# Fitting a Nanobody to an HNH Nuclease Domain: A Study in Successive Mutations

The target is an HNH nuclease domain-containing protein from the PVC group of bacteria.

Target sequence: MYKHVLLDFQERKCFYCHDVLRGGIDVDHFIAWSRYPTDLGHNFVLAHPRCNNAKSDYLAAEQHLHKWAERNRLRSAELAERLRDANLPHENAASIRITEWAYEQVEKAHGQVWISDAEFQHLGVRWRELLVA

Starting nanobody, numbered sequentially from its first residue: QVKLEESGGGSVQAGGSLRLSCAASGHVSSNSVMGWFRQVPGKEREGVARILRAIDITWYADSVRDRFTISQDNAKNTVYLQMNSLKLEDTAIYYCTLILFNFGVKFSRTEVWGQGTQVTVSS

Backbone model:
Amino acid sequence: MYKHVLLDFQERKCFYCHDVLRGGIDVDHFIAWSRYPTDLGHNFVLAHPRCNNAKSDYLAAEQHLHKWAERNRLRSAELAERLRDANLPHENAASIRITEWAYEQVEKAHGQVWISDAEFQHLGVRWRELLVA
Amino acid sequence: QVKLEESGGGSVQAGGSLRLSCAASGHVSSNSVMGWFRQVPGKEREGVARILRAIDITWYADSVRDRFTISQDNAKNTVYLQMNSLKLEDTAIYYCTLILFNFGVKFSRTEVWGQGTQVTVSS
Repeated sequence: MYKHVLLDFQERKCFYCHDVLRGGIDVDHFIAWSRYPTDLGHNFVLAHPRCNNAKSDYLAAEQHLHKWAERNRLRSAELAERLRDANLPHENAASIRITEWAYEQVEKAHGQVWISDAEFQHLGVRWRELLVA
Repeated sequence: QVKLEESGGGSVQAGGSLRLSCAASGHVSSNSVMGWFRQVPGKEREGVARILRAIDITWYADSVRDRFTISQDNAKNTVYLQMNSLKLEDTAIYYCTLILFNFGVKFSRTEVWGQGTQVTVSS
């Protein structure tokens, strides 16, 4: 169960708003299923249902991407070990490549990324720097 | 309108091999997903394999991993499914699928399905 692994990993806080996860907890696809259908562990975060619903299938803004990339880069071995011990599918390299592809398409389309609630911004020009290992 | 042309199905003895092909007609962006689902009568369709063509990322169902290989020829807008070590339970109708994306102001996607091709594995 992804929730158990990620709950400890996120110190029981929402990935997006950083408030404590108490009641309802969503296992959220960082890159939404509708954009690419994959259930790889590195693509999951825990979030409040409200934050998850507001994000919908938008890409998350650079501050969220930065946290996601740092988790998957700096704690890759620890996360992989926990996912493996729980017998959960994961592949960090594929998750990063899919994420880079998704952001590239939004960049080319001059699209927006989600900050919080109903707040959006245009994707900046330096987002790739956040994914460099 | 994009059409999918499937070929390569048929009958084979267990342990044998088949190669399925699926060609997309017209102009199709490499920023697309192609692959196969299969359906055994009386069961839900299940994903078999897929490829995100622009970056050559593949996925396989556990039941076919290490036996099936998806590959592509981008110049021909064609994907191939090499099916080795076929088992009786691989008998199904195999549907080629294509997912097209619209990355404009509002994200959306469209799914295109082939007519299906029968694969029958006998002992």

Nothing here was measured in a laboratory: the structures are computed, and each effect was called from a structure prediction model's own scoring of the interface.

## Trial 1: Leu52Gly

The first mutation, Leu52Gly, fell in CDR2 of the starting nanobody, which served as the first parent. The variant was annotated as affinity-lowering, a plain loss by prediction, and the parent was kept.

In the parent, the binder's Leu52 packed against the target's Tyr36 and Trp101. Glycine has no side chain to do this, though its backbone formed a hydrogen bond to Tyr36. The neighboring binder residues Ile55 and Ile57 also gained packing on Tyr36, and the backbone of Ile57 hydrogen-bonded to it. These gains probably did not repay the loss of leucine's hydrophobic surface in this setting.

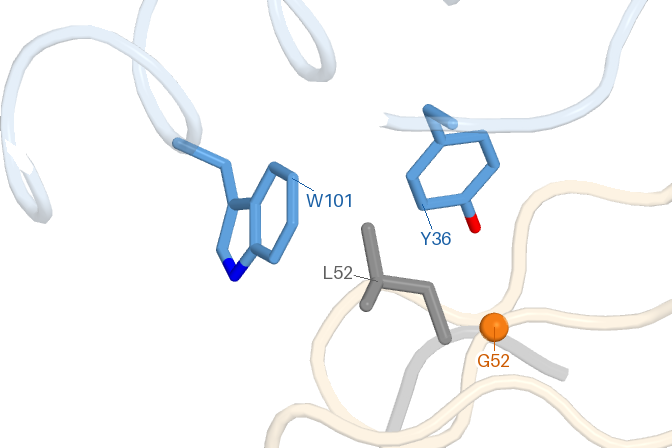
Close-up of Leu52Gly, with the old side chain in gray, the new residue in orange and the target's Tyr36 and Trp101 in blue. These views use one predicted model apiece and draw its polar contacts as dashes; the text follows the consensus of the predictions, so the two can differ.

## Trial 2: Asn31Gly

Asn31Gly changed a CDR1 residue of the same parent. With glycine at this position, the binder's engagement with the target was predicted to be severely impaired. The mutation was not carried forward.

Asn31 had used its side chain to hydrogen-bond to the target's Trp101 and Gln105. Once it was replaced, the model could no longer place the binder with confidence, so no new contacts can be read. The likely reason is that glycine lacks the polar side chain that made both hydrogen bonds.

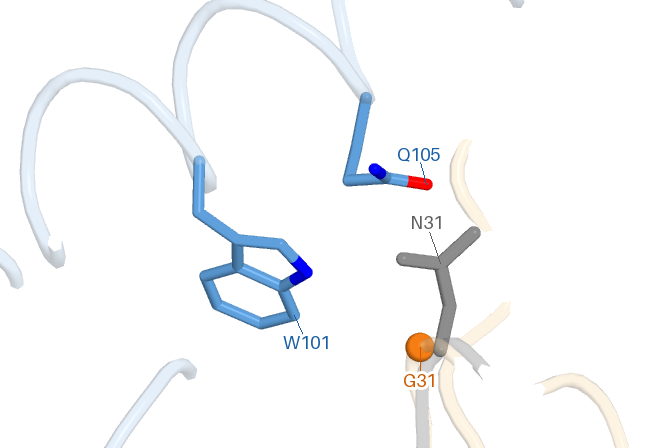
Close-up of Asn31Gly beside the target's Trp101 and Gln105.

## Trial 3: Ile55Thr/Phe103Trp/Phe107Gly

This trial joined one CDR2 mutation, Ile55Thr, to two in CDR3, Phe103Trp and Phe107Gly. With all three, the binder was expected to bind the target far less avidly, and the parent stood unchanged.

Before the change, the binder's Ile55 packed on the target's Arg97 and Trp101, with a backbone hydrogen bond to Arg97. Phe103 packed on Trp101 and Gln105, and Phe107 on Ser34 and Arg35. The triple variant gave no reliable placement. Threonine is smaller and more polar than isoleucine, tryptophan is bulkier than phenylalanine, and glycine removes the aromatic ring altogether. Any of these could have contributed, and the trial cannot divide the blame.

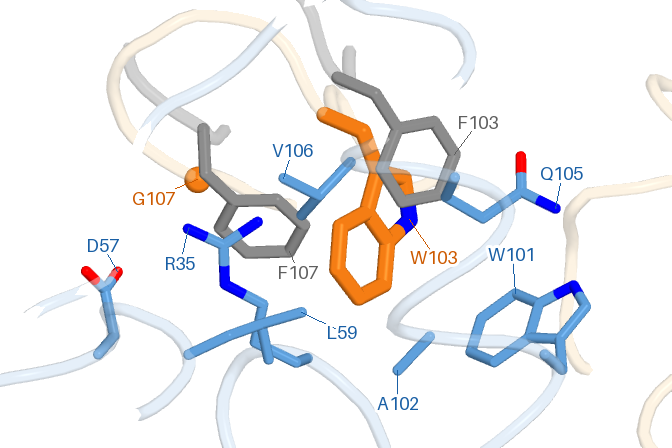
Close-up of Phe103Trp and Phe107Gly, with the target's Arg35, Asp57, Leu59, Trp101, Ala102, Gln105 and Val106.

## Trial 4: Phe101Tyr

Phe101Tyr altered a single residue in CDR3. Its predicted outcome was a plain gain in binding to the target, and the variant became the new parent.

The binder's Phe101 had packed on the target's Arg35 and Trp101. Tyr101 kept both contacts and added a side-chain hydrogen bond to the backbone of Arg35. Tyrosine is in effect phenylalanine with a hydroxyl group, so the gain probably came from adding a polar contact without giving up the aromatic ones.

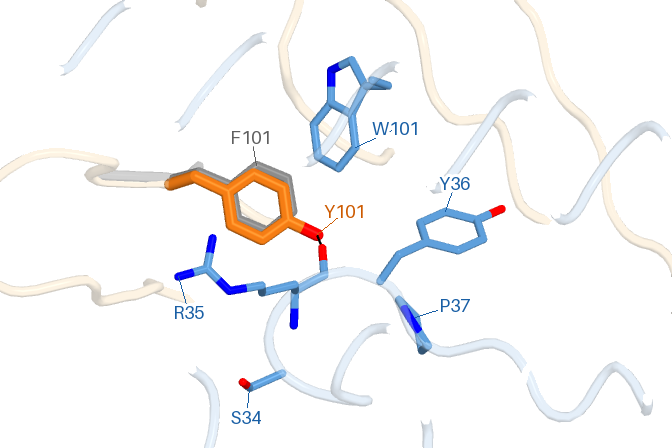
Close-up of Phe101Tyr, with the target's Ser34, Arg35, Tyr36, Pro37 and Trp101.

## Trial 5: Ser30Arg/Arg50Phe/Leu52Gly

Ser30Arg in CDR1 was combined with Arg50Phe and Leu52Gly in CDR2, on the parent carrying Tyr101. The variant was annotated as affinity-preserving: it was predicted to bind about as well as the parent, which was retained.

The binder's Arg50 had packed on the target's Pro37 and hydrogen-bonded to its backbone. Phe50 kept only the packing. Gly52 exchanged leucine's packing on Tyr36 and Trp101 for a backbone hydrogen bond to Tyr36. Residue 30 had no steady contact with the target, either as serine or as arginine.

Elsewhere, Val33 gained packing on Pro37, Ile55 gained packing on Tyr36 but lost its backbone hydrogen bond to Arg97, and the backbone of Ile57 bonded to Tyr36. The gains and losses may simply have balanced.

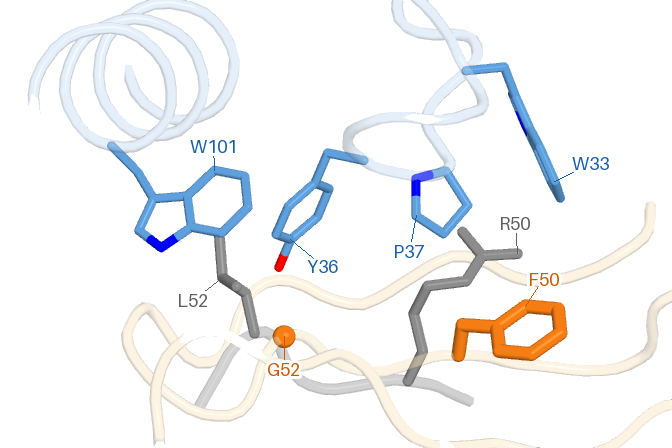
Close-up of Arg50Phe and Leu52Gly, with the target's Trp33, Tyr36, Pro37 and Trp101.

## Trial 6: Arg50Phe/Ala54Asp/Ile99Val

Two CDR2 mutations, Arg50Phe and Ala54Asp, were joined by Ile99Val in CDR3. When the binder took on this set, its engagement with the target was predicted to be plainly impaired. The parent did not change.

Phe50 lost arginine's hydrogen bond to the backbone of the target's Pro37 and made only marginal contact with Tyr36 and Pro37. Asp54 lay at the edge of Trp101 and Gln105, little closer than Ala54 had been to Trp101. Val99 lost the faint contact that Ile99 had with Pro37.

The binder's Ile57 gained a backbone hydrogen bond to Tyr36 but lost packing on Ala94, while Trp59 gained packing on Pro37. One plausible reason for the decline is that a hydrogen bond was given up for a phenylalanine that found little to pack against, though the three mutations were not separated.

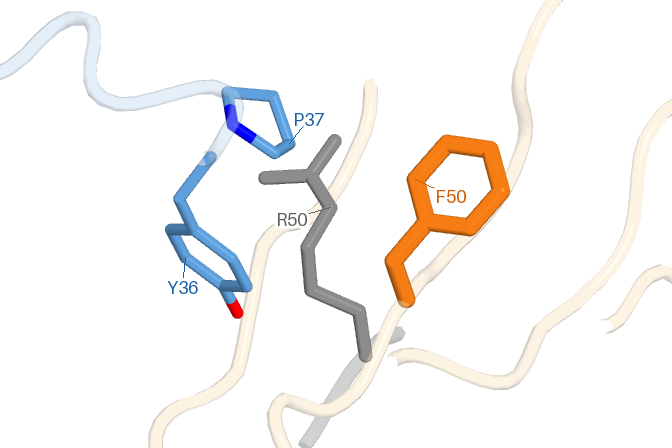
Close-up of Arg50Phe, with the target's Tyr36 and Pro37.

## Trial 7: Leu52Phe

Leu52Phe returned to the CDR2 position first tested as glycine. With phenylalanine there, the binder was predicted to bind the target far less avidly, and the mutation was dropped.

Leu52 had packed on the target's Tyr36 and Trp101. The larger aromatic side chain left the model without a trustworthy arrangement of the two proteins. Phenylalanine is just as hydrophobic in character as leucine, so size is the likelier problem: the space beside these two target residues may not admit a bulkier ring.

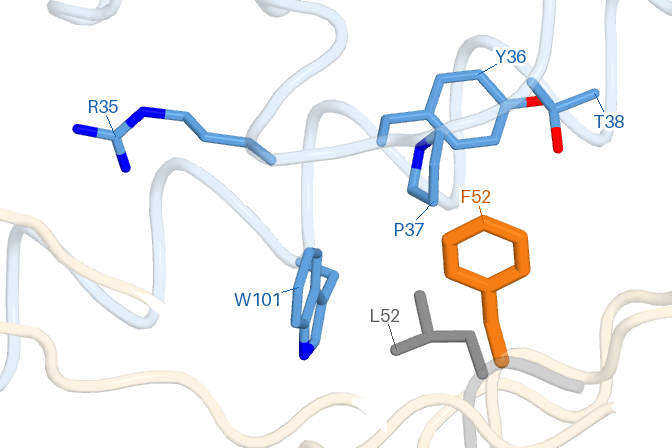
Close-up of Leu52Phe, with the target's Arg35, Tyr36, Pro37, Thr38 and Trp101.

## Trial 8: Ser30Arg/Leu52Gly/Ala54Asp

Here Ser30Arg in CDR1 accompanied Leu52Gly and Ala54Asp in CDR2. The predicted outcome was a plain loss of binding to the target, and the same parent was kept.

Asp54 packed on the target's Trp101, which Ala54 had only grazed. Gly52 again offered a backbone hydrogen bond to Tyr36 in place of leucine's packing, and Arg30 again found no steady partner. Ile55 and Ile57 gained packing on Tyr36, with a backbone hydrogen bond from Ile57.

Against this, the unmutated Arg50 lost its hydrogen bond to the backbone of Pro37, and Ile57 lost packing on Arg97. Those losses may have outweighed the gains, but the contacts do not settle the matter.

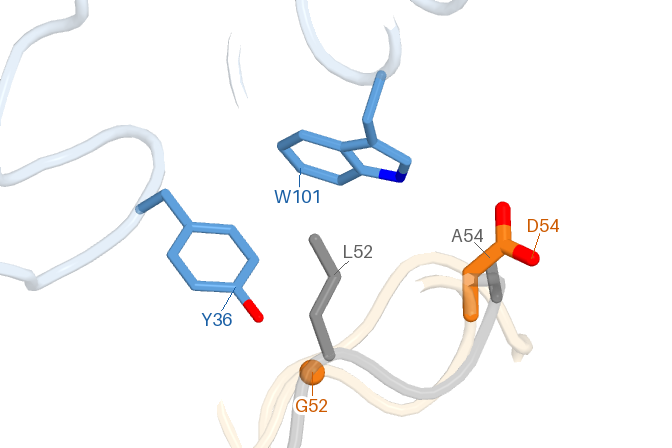
Close-up of Leu52Gly and Ala54Asp, with the target's Tyr36 and Trp101.

## Trial 9: Arg50Phe/Leu52Gly/Ala54Asp

This trial placed three mutations together in CDR2: Arg50Phe, Leu52Gly and Ala54Asp. The variant was annotated as affinity-enhancing, a plain gain by prediction, and it became the new parent.

Phe50 now packed on both Trp33 and Pro37 of the target. The backbone of Gly52 bonded to Tyr36, and Asp54 both packed on Trp101 and hydrogen-bonded to it. The binder's Val33 gained packing on Pro37 and Ile55 on Tyr36. Asn31 exchanged its hydrogen bond to Trp101 for packing on that residue, and Tyr101 lost its packing there.

The gain probably reflects an aromatic residue meeting Trp33 and Pro37 while a polar one bonded to Trp101. Pairs drawn from this trio had brought no gain in other company, so the credit belongs to the combination.

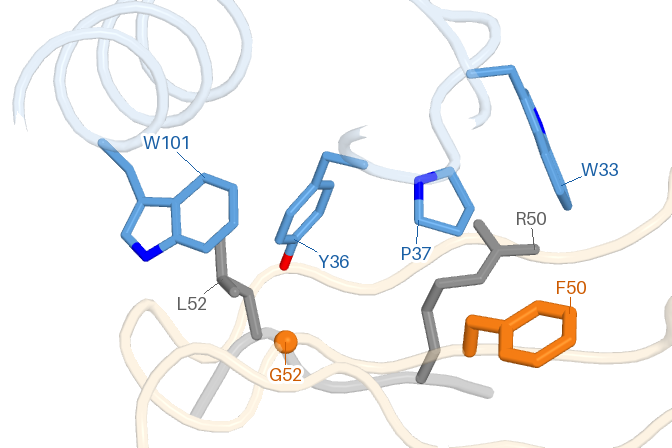
Close-up of Arg50Phe and Leu52Gly, with the target's Trp33, Tyr36, Pro37 and Trp101.

## Trial 10: Ser32Asn

Ser32Asn changed one CDR1 residue, between Asn31 and Val33. When the binder took on asparagine here, its engagement with the target was predicted to be plainly enhanced, and the variant became the new parent.

Neither Ser32 nor Asn32 had a steady contact with the target. The only recorded shifts were losses: the binder's Asn31 no longer packed on Trp101, nor Val33 on Tyr36. The contacts therefore do not explain the improvement.

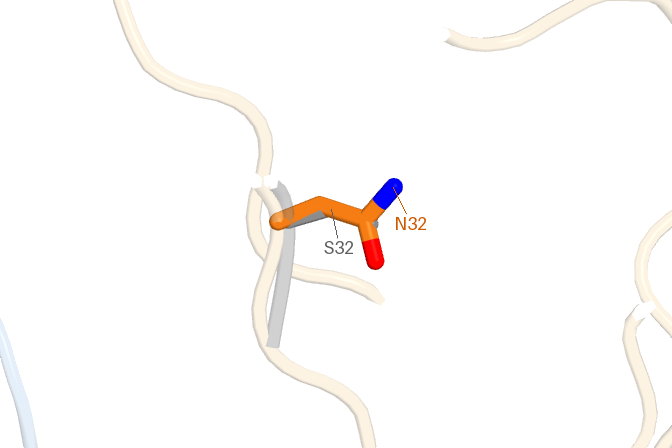
Close-up of Ser32Asn, with no target residue close enough to be drawn.

## Trial 11: Arg109Leu

Arg109Leu replaced a charged residue in CDR3 with a hydrophobic one. With leucine, the binder was expected to bind the target far less avidly, and the parent remained in place.

Arg109 had packed on the target's Ser34 and hydrogen-bonded to its backbone through the side chain. Leu109 still packed on Ser34, but its hydrocarbon side chain cannot form a hydrogen bond. The loss of that bond is the likely cause.

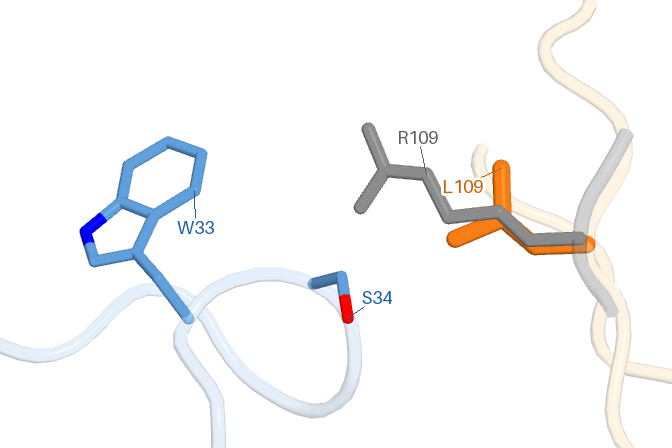
Close-up of Arg109Leu, with the target's Trp33 and Ser34.

## Trial 12: Phe107Ser

Phe107Ser was another single CDR3 mutation. The predicted outcome was a large loss of binding to the target, and the mutation was not kept.

In this parent, the binder's Phe107 packed on the target's Arg35 and Asp57. With serine, the binder's position became too uncertain to interpret. Serine is small and polar, so the probable cause is the loss of the broad aromatic surface that had covered these residues.

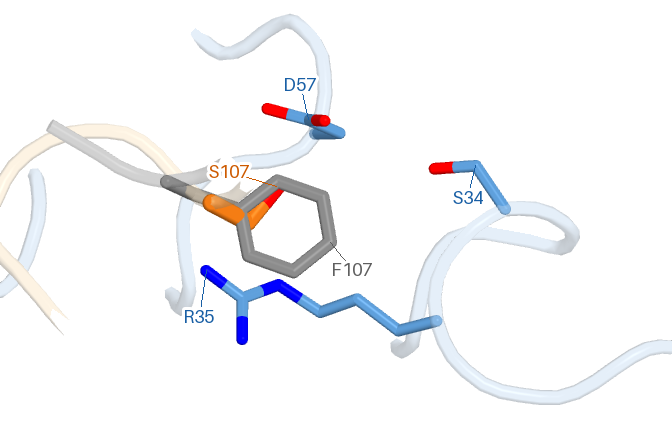
Close-up of Phe107Ser, with the target's Ser34, Arg35 and Asp57.

## Trial 13: Tyr101Leu/Phe103Pro/Arg109Asn

Three CDR3 mutations were made at once: Tyr101Leu, Phe103Pro and Arg109Asn. The variant was annotated as strongly affinity-lowering by prediction, and the parent was unchanged.

Tyr101 had packed on the target's Arg35 and hydrogen-bonded to its backbone. Phe103 had packed on Trp101 and Gln105, and Arg109 had packed on Ser34 and bonded to its backbone. None of these contacts could be traced with confidence afterward. The set removed two aromatic rings and a positive charge, which probably stripped the loop of much of its hold, but the individual shares are unknown.

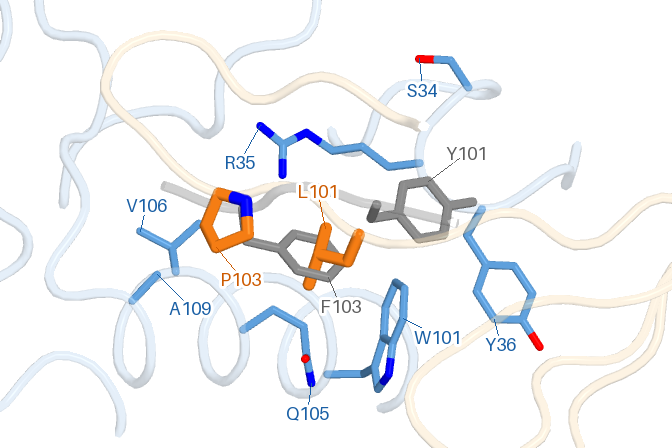
Close-up of Tyr101Leu and Phe103Pro, with the target's Ser34, Arg35, Tyr36, Trp101, Gln105, Val106 and Ala109.

## Trial 14: Val33Glu/Tyr101Asn/Val105Leu

Val33Glu in CDR1 was combined with Tyr101Asn and Val105Leu in CDR3. When the binder took on these mutations, its engagement with the target was predicted to be severely impaired. The parent was retained.

The model moved the binder to a different part of the target. Val33 had packed on Pro37; Glu33 instead packed on Gly124, Val125 and Arg126, with a side-chain hydrogen bond to the backbone of Val125. Tyr101 had held Arg35, whereas Asn101 only skimmed Arg126. Residue 105 passed from slight contact with Tyr58 and Gln112 to slight contact with His66, Glu70 and Leu74.

A charged glutamate in place of a hydrophobic valine may have disfavored the original site, as may the loss of tyrosine's ring. The trial cannot tell them apart.

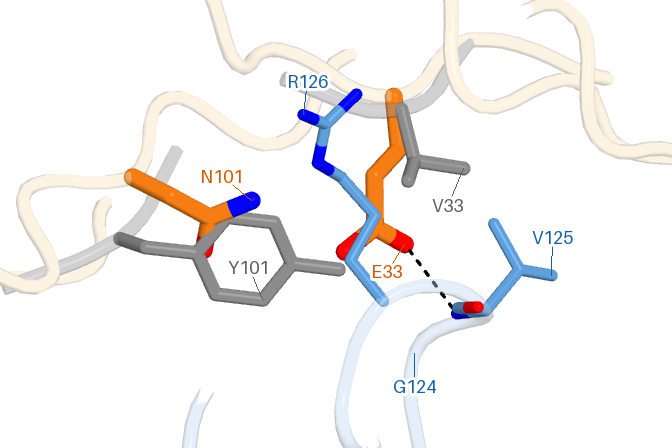
Close-up of Val33Glu and Tyr101Asn, with the old binder laid onto the new pose and the target's Gly124, Val125 and Arg126.

## Trial 15: Trp59Asn

Trp59Asn changed a residue near the end of the CDR2 contact region. With asparagine, the binder was predicted to bind the target far less avidly, and the parent was kept.

Trp59 had packed on the target's Trp33, Pro37 and Thr38 and hydrogen-bonded to Asp39. Asn59 kept packing on Pro37 and Thr38 and bonded to the backbone of Pro37, but it lost Trp33 and Asp39. Val33 of the binder gained packing on Tyr36. The small polar side chain probably could not replace tryptophan's large aromatic surface.

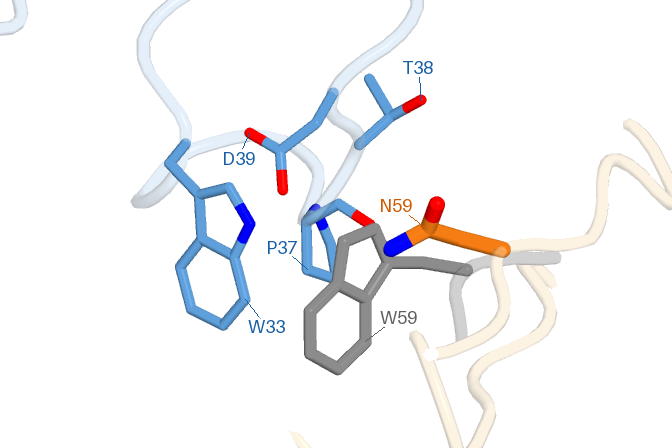
Close-up of Trp59Asn, with the target's Trp33, Pro37, Thr38 and Asp39.

## Trial 16: Ile99Val

Ile99Val shortened a hydrophobic side chain in CDR3. The predicted outcome was a plain gain in binding to the target, and the variant was carried forward.

Neither Ile99 nor Val99 had a steady contact with the target in this setting, and the one recorded change was that the binder's Trp59 lost packing on Thr38. The contacts give no reason for the gain. Valine had also been part of the losing set in Trial 6, but there it came with other mutations and on an earlier parent.

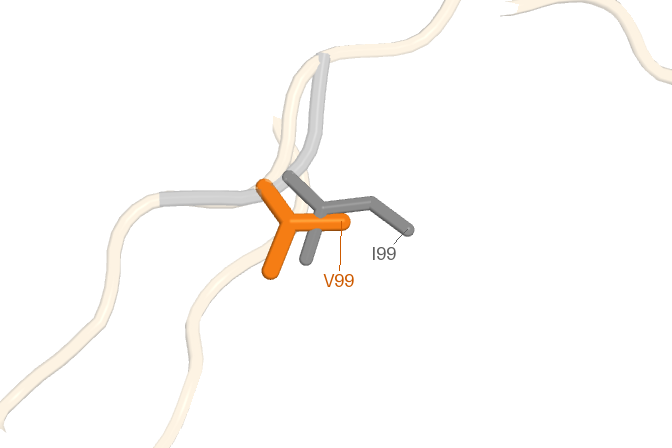
Close-up of Ile99Val, with no target residue close enough to be drawn.

## The overall best design

The variant from Trial 16 was the best of the series. It carries Ser32Asn, Arg50Phe, Leu52Gly, Ala54Asp, Ile99Val and Phe101Tyr, and it was predicted to bind far better than the starting nanobody, with a confidently modelled interface.

Final nanobody: QVKLEESGGGSVQAGGSLRLSCAASGHVSSNNVMGWFRQVPGKEREGVAFIGRDIDITWYADSVRDRFTISQDNAKNTVYLQMNSLKLEDTAIYYCTLVLYNFGVKFSRTEVWGQGTQVTVSS

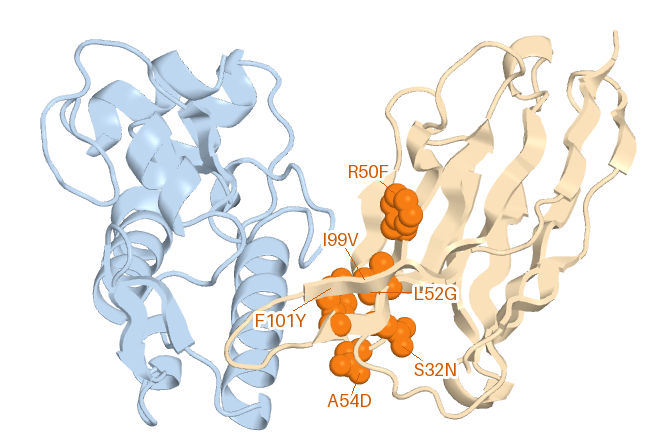
The whole final complex, with the target in pale blue, the binder in pale orange and the side chains that differ from the start shown as orange spheres.

## What this target wants from a binder

The predictions favor a binder that grips two neighboring features of the target: the loop from Trp33 to Asp39, and the helical surface around Ala94, Arg97, Ile98, Trp101 and Gln105.

On the loop, CDR3 supplies much of the hold. Position 101 favors tyrosine, which pairs an aromatic ring with a hydrogen bond to the backbone of Arg35. Position 107 favors phenylalanine, since serine alone was predicted to be very costly. Position 109 favors arginine, whose hydrogen bond to the backbone of Ser34 leucine could not replace. In CDR2, position 59 favors tryptophan, which packs on Trp33 and Pro37 and bonds to Asp39.

Facing the helix, position 31 favors asparagine, a polar side chain that reaches Gln105. Phenylalanine at 103 and isoleucine at 55 supply hydrophobic packing on Trp101, though they were replaced only alongside other mutations, so their separate importance is less certain. The same caution applies to valine at 33.

Positions 50, 52 and 54 are best treated as a unit. Phenylalanine, glycine and aspartate were favored together, yet glycine at 52 alone was predicted to weaken the starting design, and phenylalanine at 52 was far worse. Asparagine at 32 and valine at 99 were also favored, for reasons the contacts do not reveal.

What the predictions advise against is trimming the aromatic residues at 59 and 107, removing the hydrogen-bonding side chains at 31 and 109, and placing a bulky ring at 52.